Scientist: What surface does this minibinder cover on its target, the DUF3261 domain-containing protein from Kangiella?

Target: MRNIVILLLCLSIWGCNPSYISDQHKVQIGQDVQFQLIQELPFKHGLQLLQSAQIDFQDQSRDLLFQTEVRDNRLIMVGLTPTGTRLFSIEMNQDQIIASGLPSNDELKPQYLLADMQLSLWPAELVSKALTGAEVNHSKPLERVISHNQQPIIIIRYTEPVYYRGNIEFHHLERGYRLNIELLSLEEISNAK

Starting binder: MRNLTEEDREQVEEIVKSFKENKSNPGVNYFIAILLIIAYFASKGVELDEEDIKEIEKLIFKQ

This is the structural model for those sequences.
Amino acid sequence: MRNIVILLLCLSIWGCNPSYISDQHKVQIGQDVQFQLIQELPFKHGLQLLQSAQIDFQDQSRDLLFQTEVRDNRLIMVGLTPTGTRLFSIEMNQDQIIASGLPSNDELKPQYLLADMQLSLWPAELVSKALTGAEVNHSKPLERVISHNQQPIIIIRYTEPVYYRGNIEFHHLERGYRLNIELLSLEEISNAK
Amino acid sequence: MRNLTEEDREQVEEIVKSFKENKSNPGVNYFIAILLIIAYFASKGVELDEEDIKEIEKLIFKQ
């Protein structure tokens, strides 16, 4: 009799779905626009960047430092004080995105910062393949335009043809914010291959 | 909370108000709001603990 009750209780948990875990590597970057975070490293070598970012939204404007490392299937972004004290970190690998020093609420998705970085730095061909519902135009020098139904939603402007070697202006037109990114330091790291 | 002054709460609320008044995609825009809030405290040399972060989260998602 005890075993029958246990079996019936197991049947009653139909609402528990192990696949309910949301796909954290897919990011909504605009209305009806999805971006699949890119796992592959498209650079000849690993990168370590120190950048300042001015974050502009309406009448708010604030600066952060970011240290970014891209190598070996791994992307790490660390927010820093001007003296180099860690404020937060975001790490992406094949299986998960791990954040520390940030609120844990499900609506605060650190993958949005990763997406903005990849939209800016990854080759346009890879970005285009990772987008659903948008197209990439990069025919103008030092500019990338992401459009939904022929409406620009993101415009990215560069100071250098090799994007990670210069400054970047990322403008999210649909969401009304701007990231003005200045390169402070660059190290190119030999890959294990 | 114990590490946030009234001035800090007002500044956090001002940032959050700017995002709530922008209706384009408020759920997604809150990550930019958290970056602005973190940058505000960094400019003051304030190190946030877990209780501060929880209070900031409440201010962001409070009606």
């Amino acid at each position: 009799m005890r075993n029958i009750v246990i079996l019936l209780l197991c049947l009653s948990i139909w609402g528990c779905n192990p696949s309910y875990i949301s796909d954290q590597h897919k990011v909504q970057i605009g209305q009806d626009v999805q971006f699949q975070l890119i796992q592959e490293l498209p650079f000849k070598h690993g990168l370590q960047l120190l950048q300042s970012a001015q974050i502009d939204f309406q009448d708010q404007s604030r600066d952060l430092l970011f240290q970014t490392e891209v190598r070996d299937n791994r992307l790490i972004m660390v927010g820093l004080t001007p003296t180099g004290t860690r404020l937060f970190s975001i790490e992406m690998n094949q299986d998960q995105i791990i954040a520390s020093g940030l609120p844990s609420n499900d609506e605060l998705k650190p993958q949005y910062l990763l997406a903005d970085m990849q939209l800016s730095l990854w080759p346009a061909e890879l970005v285009s393949k990772a987008l659903t519902g948008a197209e990439v135009n990069h025919s103008k020098p030092l500019e990338r335009v992401i459009s939904h139904n022929q409406q620009p939603i993101i415009i990215i402007r560069y100071t250098e043809p090799v994007y990670y070697r210069g400054n970047i202006e990322f403008h999210h037109l649909e969401r009304g914010y701007r990231l003005n990114i200045e390169l402070l330091s660059l190290e190119e790291i030999s890959n294990a291959k | 909370m114990r590490n946030l002054t009234e001035e800090d709460r007002e500044q956090v609320e001002e940032i959050v108000k700017s995002f709530k008044e922008n209706k384009s995609n408020p759920g997604v825009n809150y990550f930019i709001a958290i970056l602005l809030i973190i940058a505000y405290f960094a400019s003051k040399g304030v190190e946030l603990d877990e209780e501060d972060i929880k209070e900031i989260e409440k201010l962001i998602f409070k009606q």

Colleague: Its three helices cover several strands, neighbouring loops and a stretch of helix, where hydrophobic and charged residues mingle. Every structure and binding effect here is computed, not measured.

Scientist: The first round tries N29I and L36H in helix 2. Binder N29 touches target R175, and L36 touches target I55, Q60 and R62. Is this a better binder?

Colleague: No, it's predicted to be poorer. The isoleucine adds target F57 and the histidine hydrogen-bonds to target I55's backbone, but partly burying a polar ring may cost more than it returns. Only improvements carry forward, so the start remains the parent sequence.

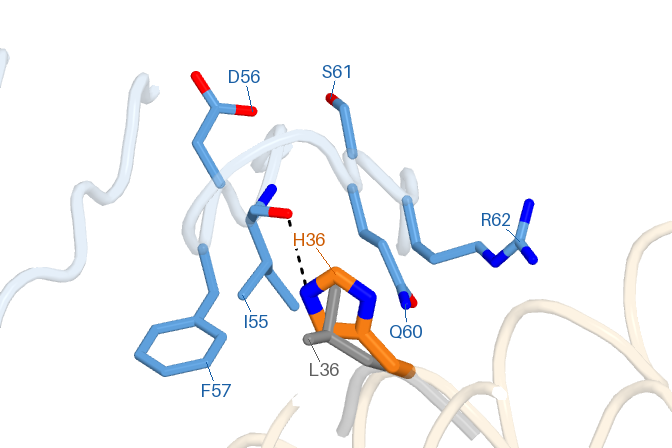
L36H beside target I55, Q60 and R62, with the old side chain gray, the new one orange and target residues blue. Each close-up shows one of several predicted models, with close polar atoms joined by dashes; only those that persist from model to model count as bonds in the text.

Scientist: Does binding get better or worse with S18E, I32M, L36M and E57A? Besides L36's contacts, S18 meets target F57, I32 meets target Y177, and E57 touches target P103 and hydrogen-bonds to N105.

Colleague: Much worse, the prediction says. Both methionines keep the old contacts and the glutamate bonds to target Q60, but alanine loses the N105 bonds, which may contribute.

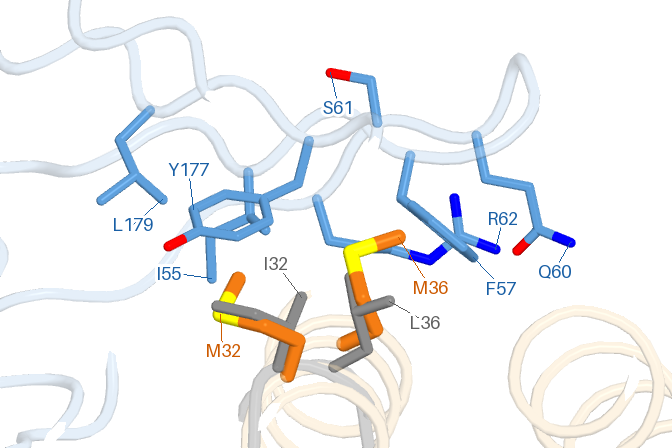
L36M and I32M near target I55, R62 and Y177.

Scientist: F31W with I32L: keep or toss? Binder F31 sits among target L102, K109, P110, Y112 and L113, with I32 against target Y177.

Colleague: Either. Predicted binding is about the same, so the parent sequence stays. Tryptophan trades target L102, K109 and P110 for Y177, while leucine adds target I55 and F57, perhaps compensating.

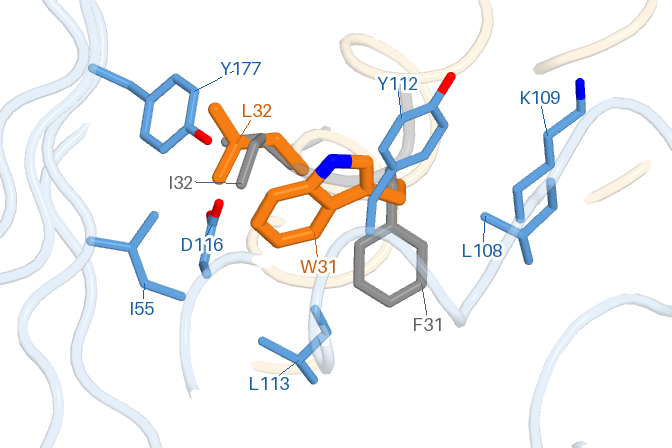
F31W and I32L near target I55, Y112, L113 and Y177.

Scientist: Do Q11R and F31A damage the interface? Binder Q11 hydrogen-bonds to target Q60, and F31 fills that pocket.

Colleague: Yes, modelled binding suffers badly. Alanine reaches only target Y112, and arginine lands near target R62. An emptied pocket and charge repulsion are both plausible causes.

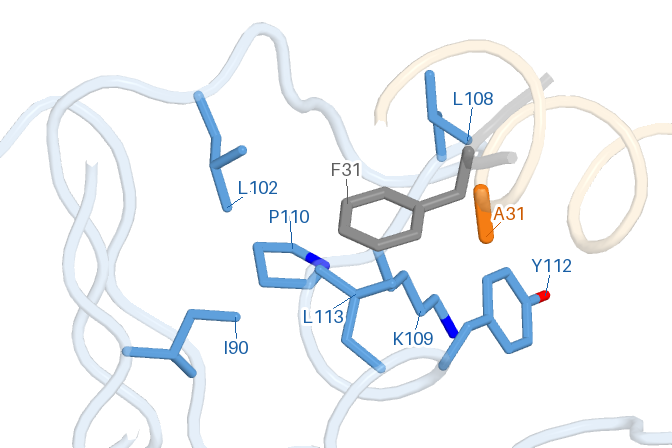
F31A among target L102, P110, Y112 and L113.

Scientist: Do F19I and I32L make a better binder? The old residues rest on target F57 and Y177, respectively.

Colleague: No, a poorer one is predicted. Both contacts survive, though binder I15 and V28 each lose one. Since I32L also appears in the neutral round, I suspect the missing aromatic ring, but neither change is isolated.

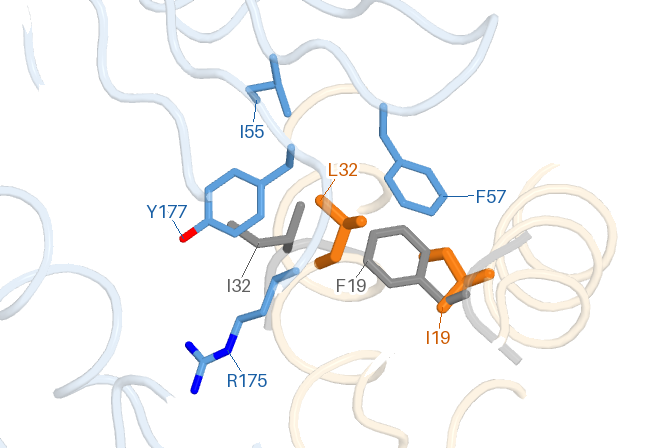
I32L and F19I near target F57 and Y177.

Scientist: Better or worse with L35A and Y40I? Binder L35 lies against target I55 and F88, and Y40 against target R62.

Colleague: Far worse, by prediction. No reliable bound arrangement emerges, so there are no new contacts to read. Shortening the leucine may hollow out the hydrophobic centre.

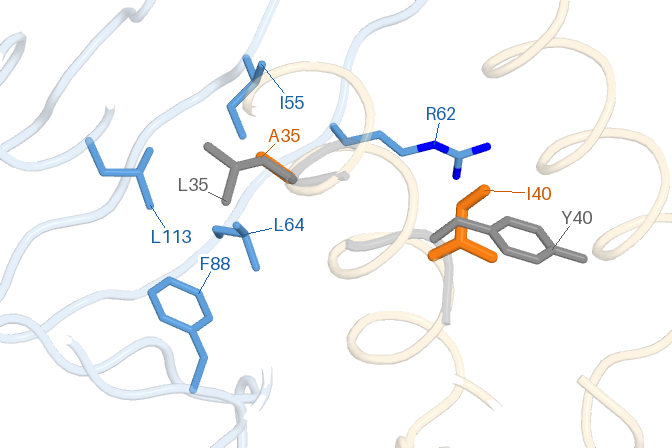
L35A and Y40I with target I55, R62 and F88.

Scientist: Q11R, S18H, F19E and F61W: keep or toss? The first three old residues meet target Q60 or F57, while F61 touches target N105, E107 and L108.

Colleague: Toss; expected binding falls sharply, and the binder's placement is again uncertain. Putting a charge against target F57 could be costly, as could arginine near target R62.

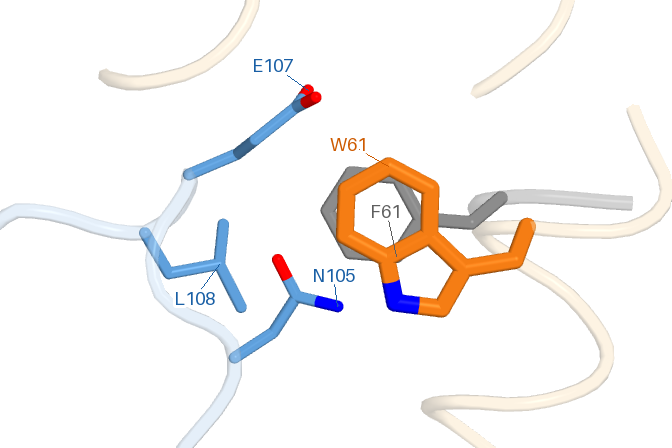
F61W, overlaid on the parent sequence's pose, near target N105, E107 and L108.

Scientist: Do I32M and I38V harm the interface? Binder I32 touches target Y177, and I38 touches target L87 and F88.

Colleague: Yes, binding is predicted to suffer. Methionine keeps Y177, but the shorter valine loses F88, possibly loosening the hydrophobic packing.

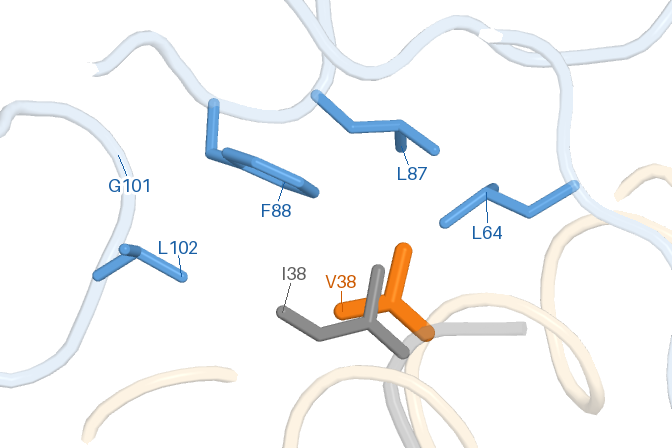
I38V beside target L87 and F88.

Scientist: Does V28Q with Y30K beat the parent sequence? Binder V28 contacts target Y112 and R175, while Y30 only grazes target E107 and L108.

Colleague: Yes, it's the better binder in the prediction, and both changes carry forward. Glutamine hydrogen-bonds to target H172, R175 and the I29 backbone, while lysine forms a salt bridge with target E107. Either could help by giving polar groups a partner.

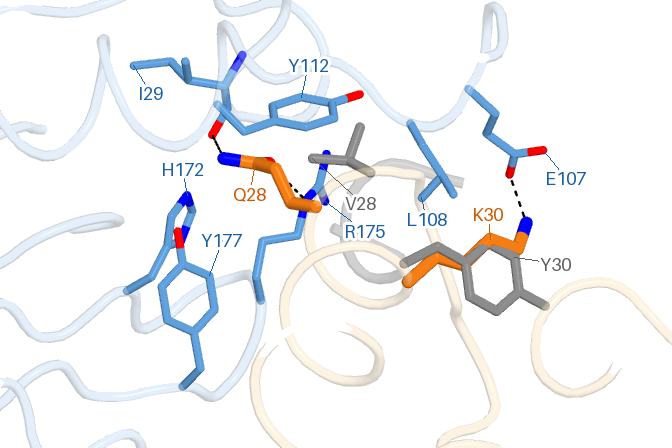
V28Q and Y30K near target I29, E107, H172 and R175.

Scientist: Which way does binding go with E14S, F19Y, E21L and S43I? Binder E14 sits near the like-charged target D59, and F19 on target F57. E21 and S43 skim target Q58 and P82, respectively.

Colleague: Far worse, as computed. Serine bonds to target Q60, but tyrosine almost leaves F57, and the other two hardly engage. Binder Q28 also loses its bond to target H172. Those losses may outweigh the relieved repulsion.

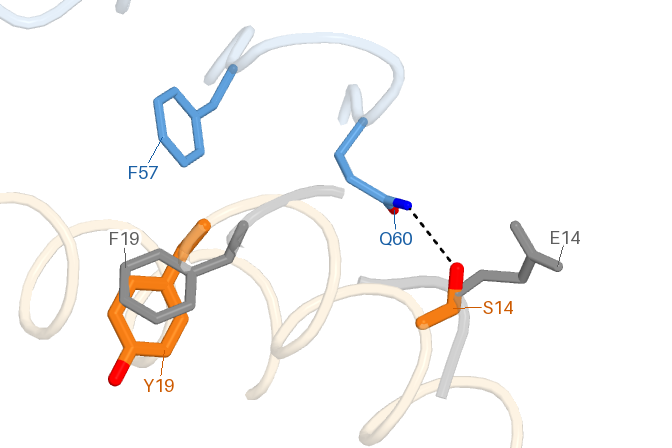
F19Y and E14S near target F57 and Q60.

Scientist: S43E with E57A: keep or toss? Binder S43 brushes target P82, while E57 touches target P103 and bonds to N105.

Colleague: Toss; predicted binding worsens. The new glutamate makes a salt bridge with target R62, but alanine nearly lets go of the target's P103 loop, which may matter more.

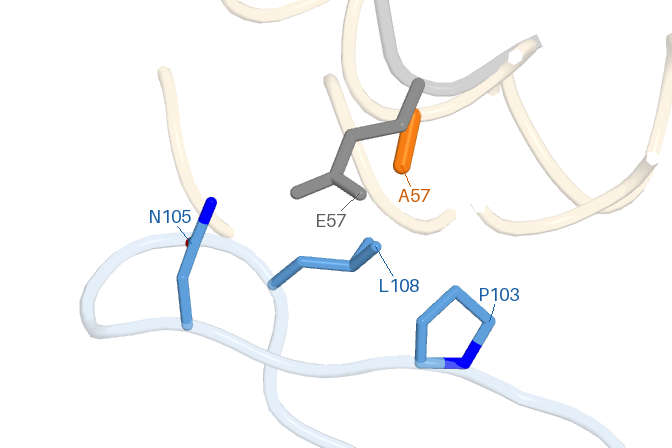
E57A beside target P103, N105 and L108.

Scientist: Would F19Y and L36M damage the interface? Binder F19 meets target F57, and L36 meets target I55 and R62.

Colleague: Yes, severely, according to the prediction. Methionine spreads onto target F57, Q60 and S61, yet tyrosine again scarcely reaches F57. Its hydroxyl may fit poorly, or the flexible methionine may cost more to hold still.

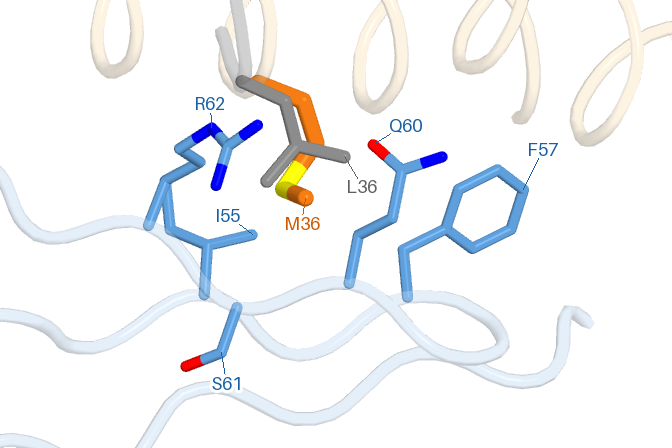
L36M near target I55, F57, Q60 and R62.

Scientist: Is the version with P26N and E50D a better binder? P26, in a binder loop, rests on target R175, and E50 just grazes target N17.

Colleague: Yes, it's predicted to be better and becomes the parent sequence. Asparagine keeps R175 and aspartate only brushes target S19, so their contacts don't explain it. Binder F31 gains target L108, perhaps through a small repositioning.

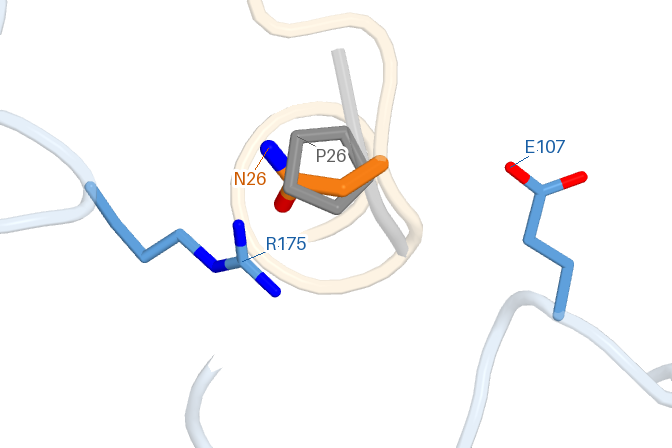
P26N with target E107 and R175.

Scientist: Better or worse with N22G, N29Q, I32M and F61L? Binder N22 touches target F57 and Q58, and N29 target F57 and R175. I32 meets target I55, F57 and Y177, and F61 target E107 and L108.

Colleague: Better, the prediction says, so all four carry forward. Glutamine preserves a bond to target R175's backbone, while the other three lose contacts. Elsewhere, binder S24 and Q28 gain hydrogen bonds to target Q58 and Y177, respectively. That resettling may help, but no single change earns the credit.

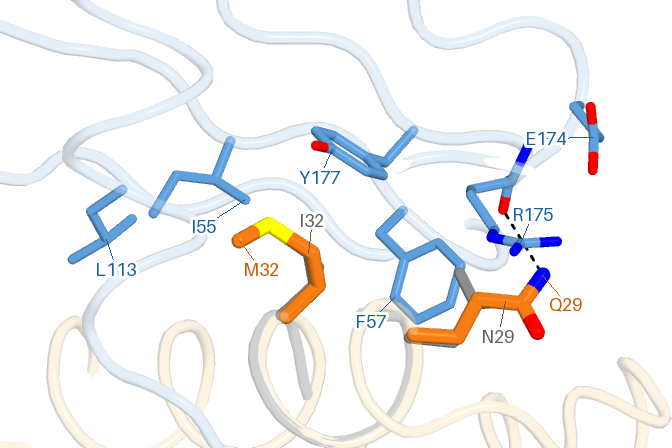
N29Q and I32M near target F57, R175 and Y177.

Scientist: F31W, I34L, A39N and A42M: keep or toss? Binder F31 occupies its pocket, I34 touches target P103 and L108, A39 target R62 and L64, and A42 target L87.

Colleague: Toss; computed binding worsens greatly. Tryptophan and asparagine gain hydrogen bonds to the target backbone, and methionine adds target T81. However, positions 31, 34 and 39 lose target P103, L108 and L64, respectively. The extra bulk may spoil a close fit.

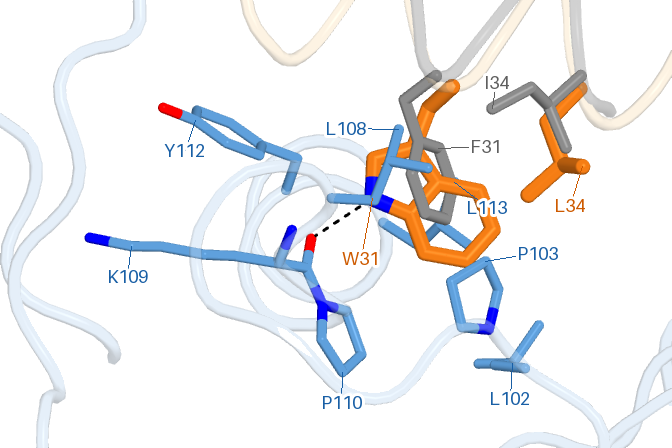
F31W and I34L among target P103, L108, K109 and Y112.

Scientist: Do F19Y and L36M hurt the current parent sequence? F19 still meets target F57, and L36 now touches target I55, F57, Q60 and R62.

Colleague: Yes, binding is expected to suffer. Tyrosine keeps F57 this time and methionine adds target S61, but binder I15 and S18 lose their hold on target Q60. Helix 1 may be nudged away.

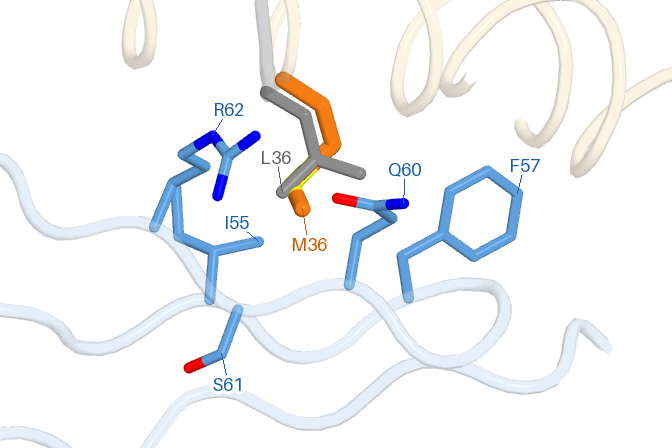
L36M beside target I55, F57, Q60 and S61.

Scientist: Do Q11Y and Y40L give a better binder? Q11 hydrogen-bonds to target R62, and Y40 lies against the same arginine.

Colleague: No, it's modelled as poorer. The new tyrosine bonds to R62 and rests on it, but leucine hardly reaches it, and binder I15 and S18 again lose contacts. Either loss could be responsible.

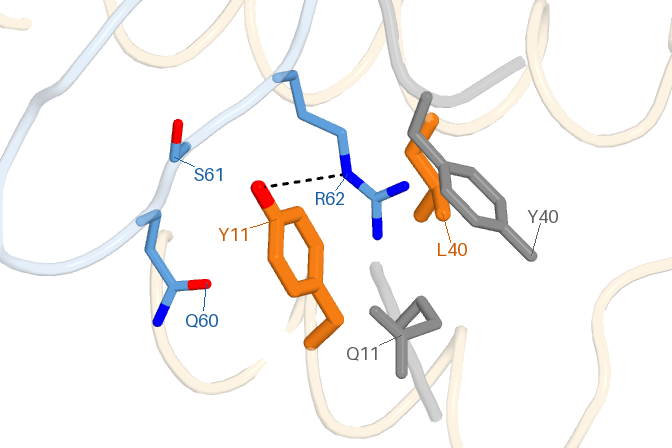
Q11Y and Y40L near target Q60, S61 and R62.

Scientist: Which design is best overall?

Colleague: The one carrying N22G, P26N, V28Q, N29Q, Y30K, I32M, E50D and F61L, predicted to bind far better than the start: MRNLTEEDREQVEEIVKSFKEGKSNNGQQKFMAILLIIAYFASKGVELDDEDIKEIEKLILKQ

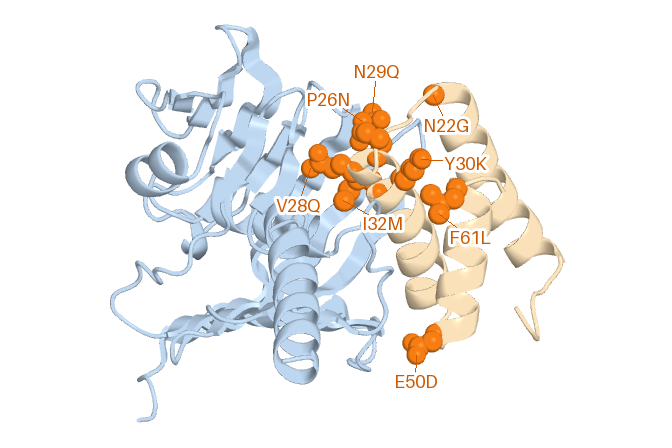
The final complex, with the target pale blue, the binder pale orange and side chains that differ from the start as orange spheres.

Scientist: What does this target want from a binder?

Colleague: The predictions favor a closely fitted hydrophobic face on helix 2. Binder F31 fills the pocket around target L102 and Y112, while M32, L35 and L36 together cover target I55, F57, F88 and Y177, with small alanines at 39 and 42.

Around that face, they favor polar partners: binder Q28 and Q29 bonding to target R175, and K30 pairing with target E107. On the flanks, the best design keeps aromatic F19 on target F57, Y40 on target R62, and E57 against the target's P103 loop.

The changes come in groups, so individual preferences remain inferences. Still, the predictions disfavor variants that replace binder F19 or L36, shrink F31, L35, I38 or E57, or put arginine beside target R62, even when new contacts appear elsewhere.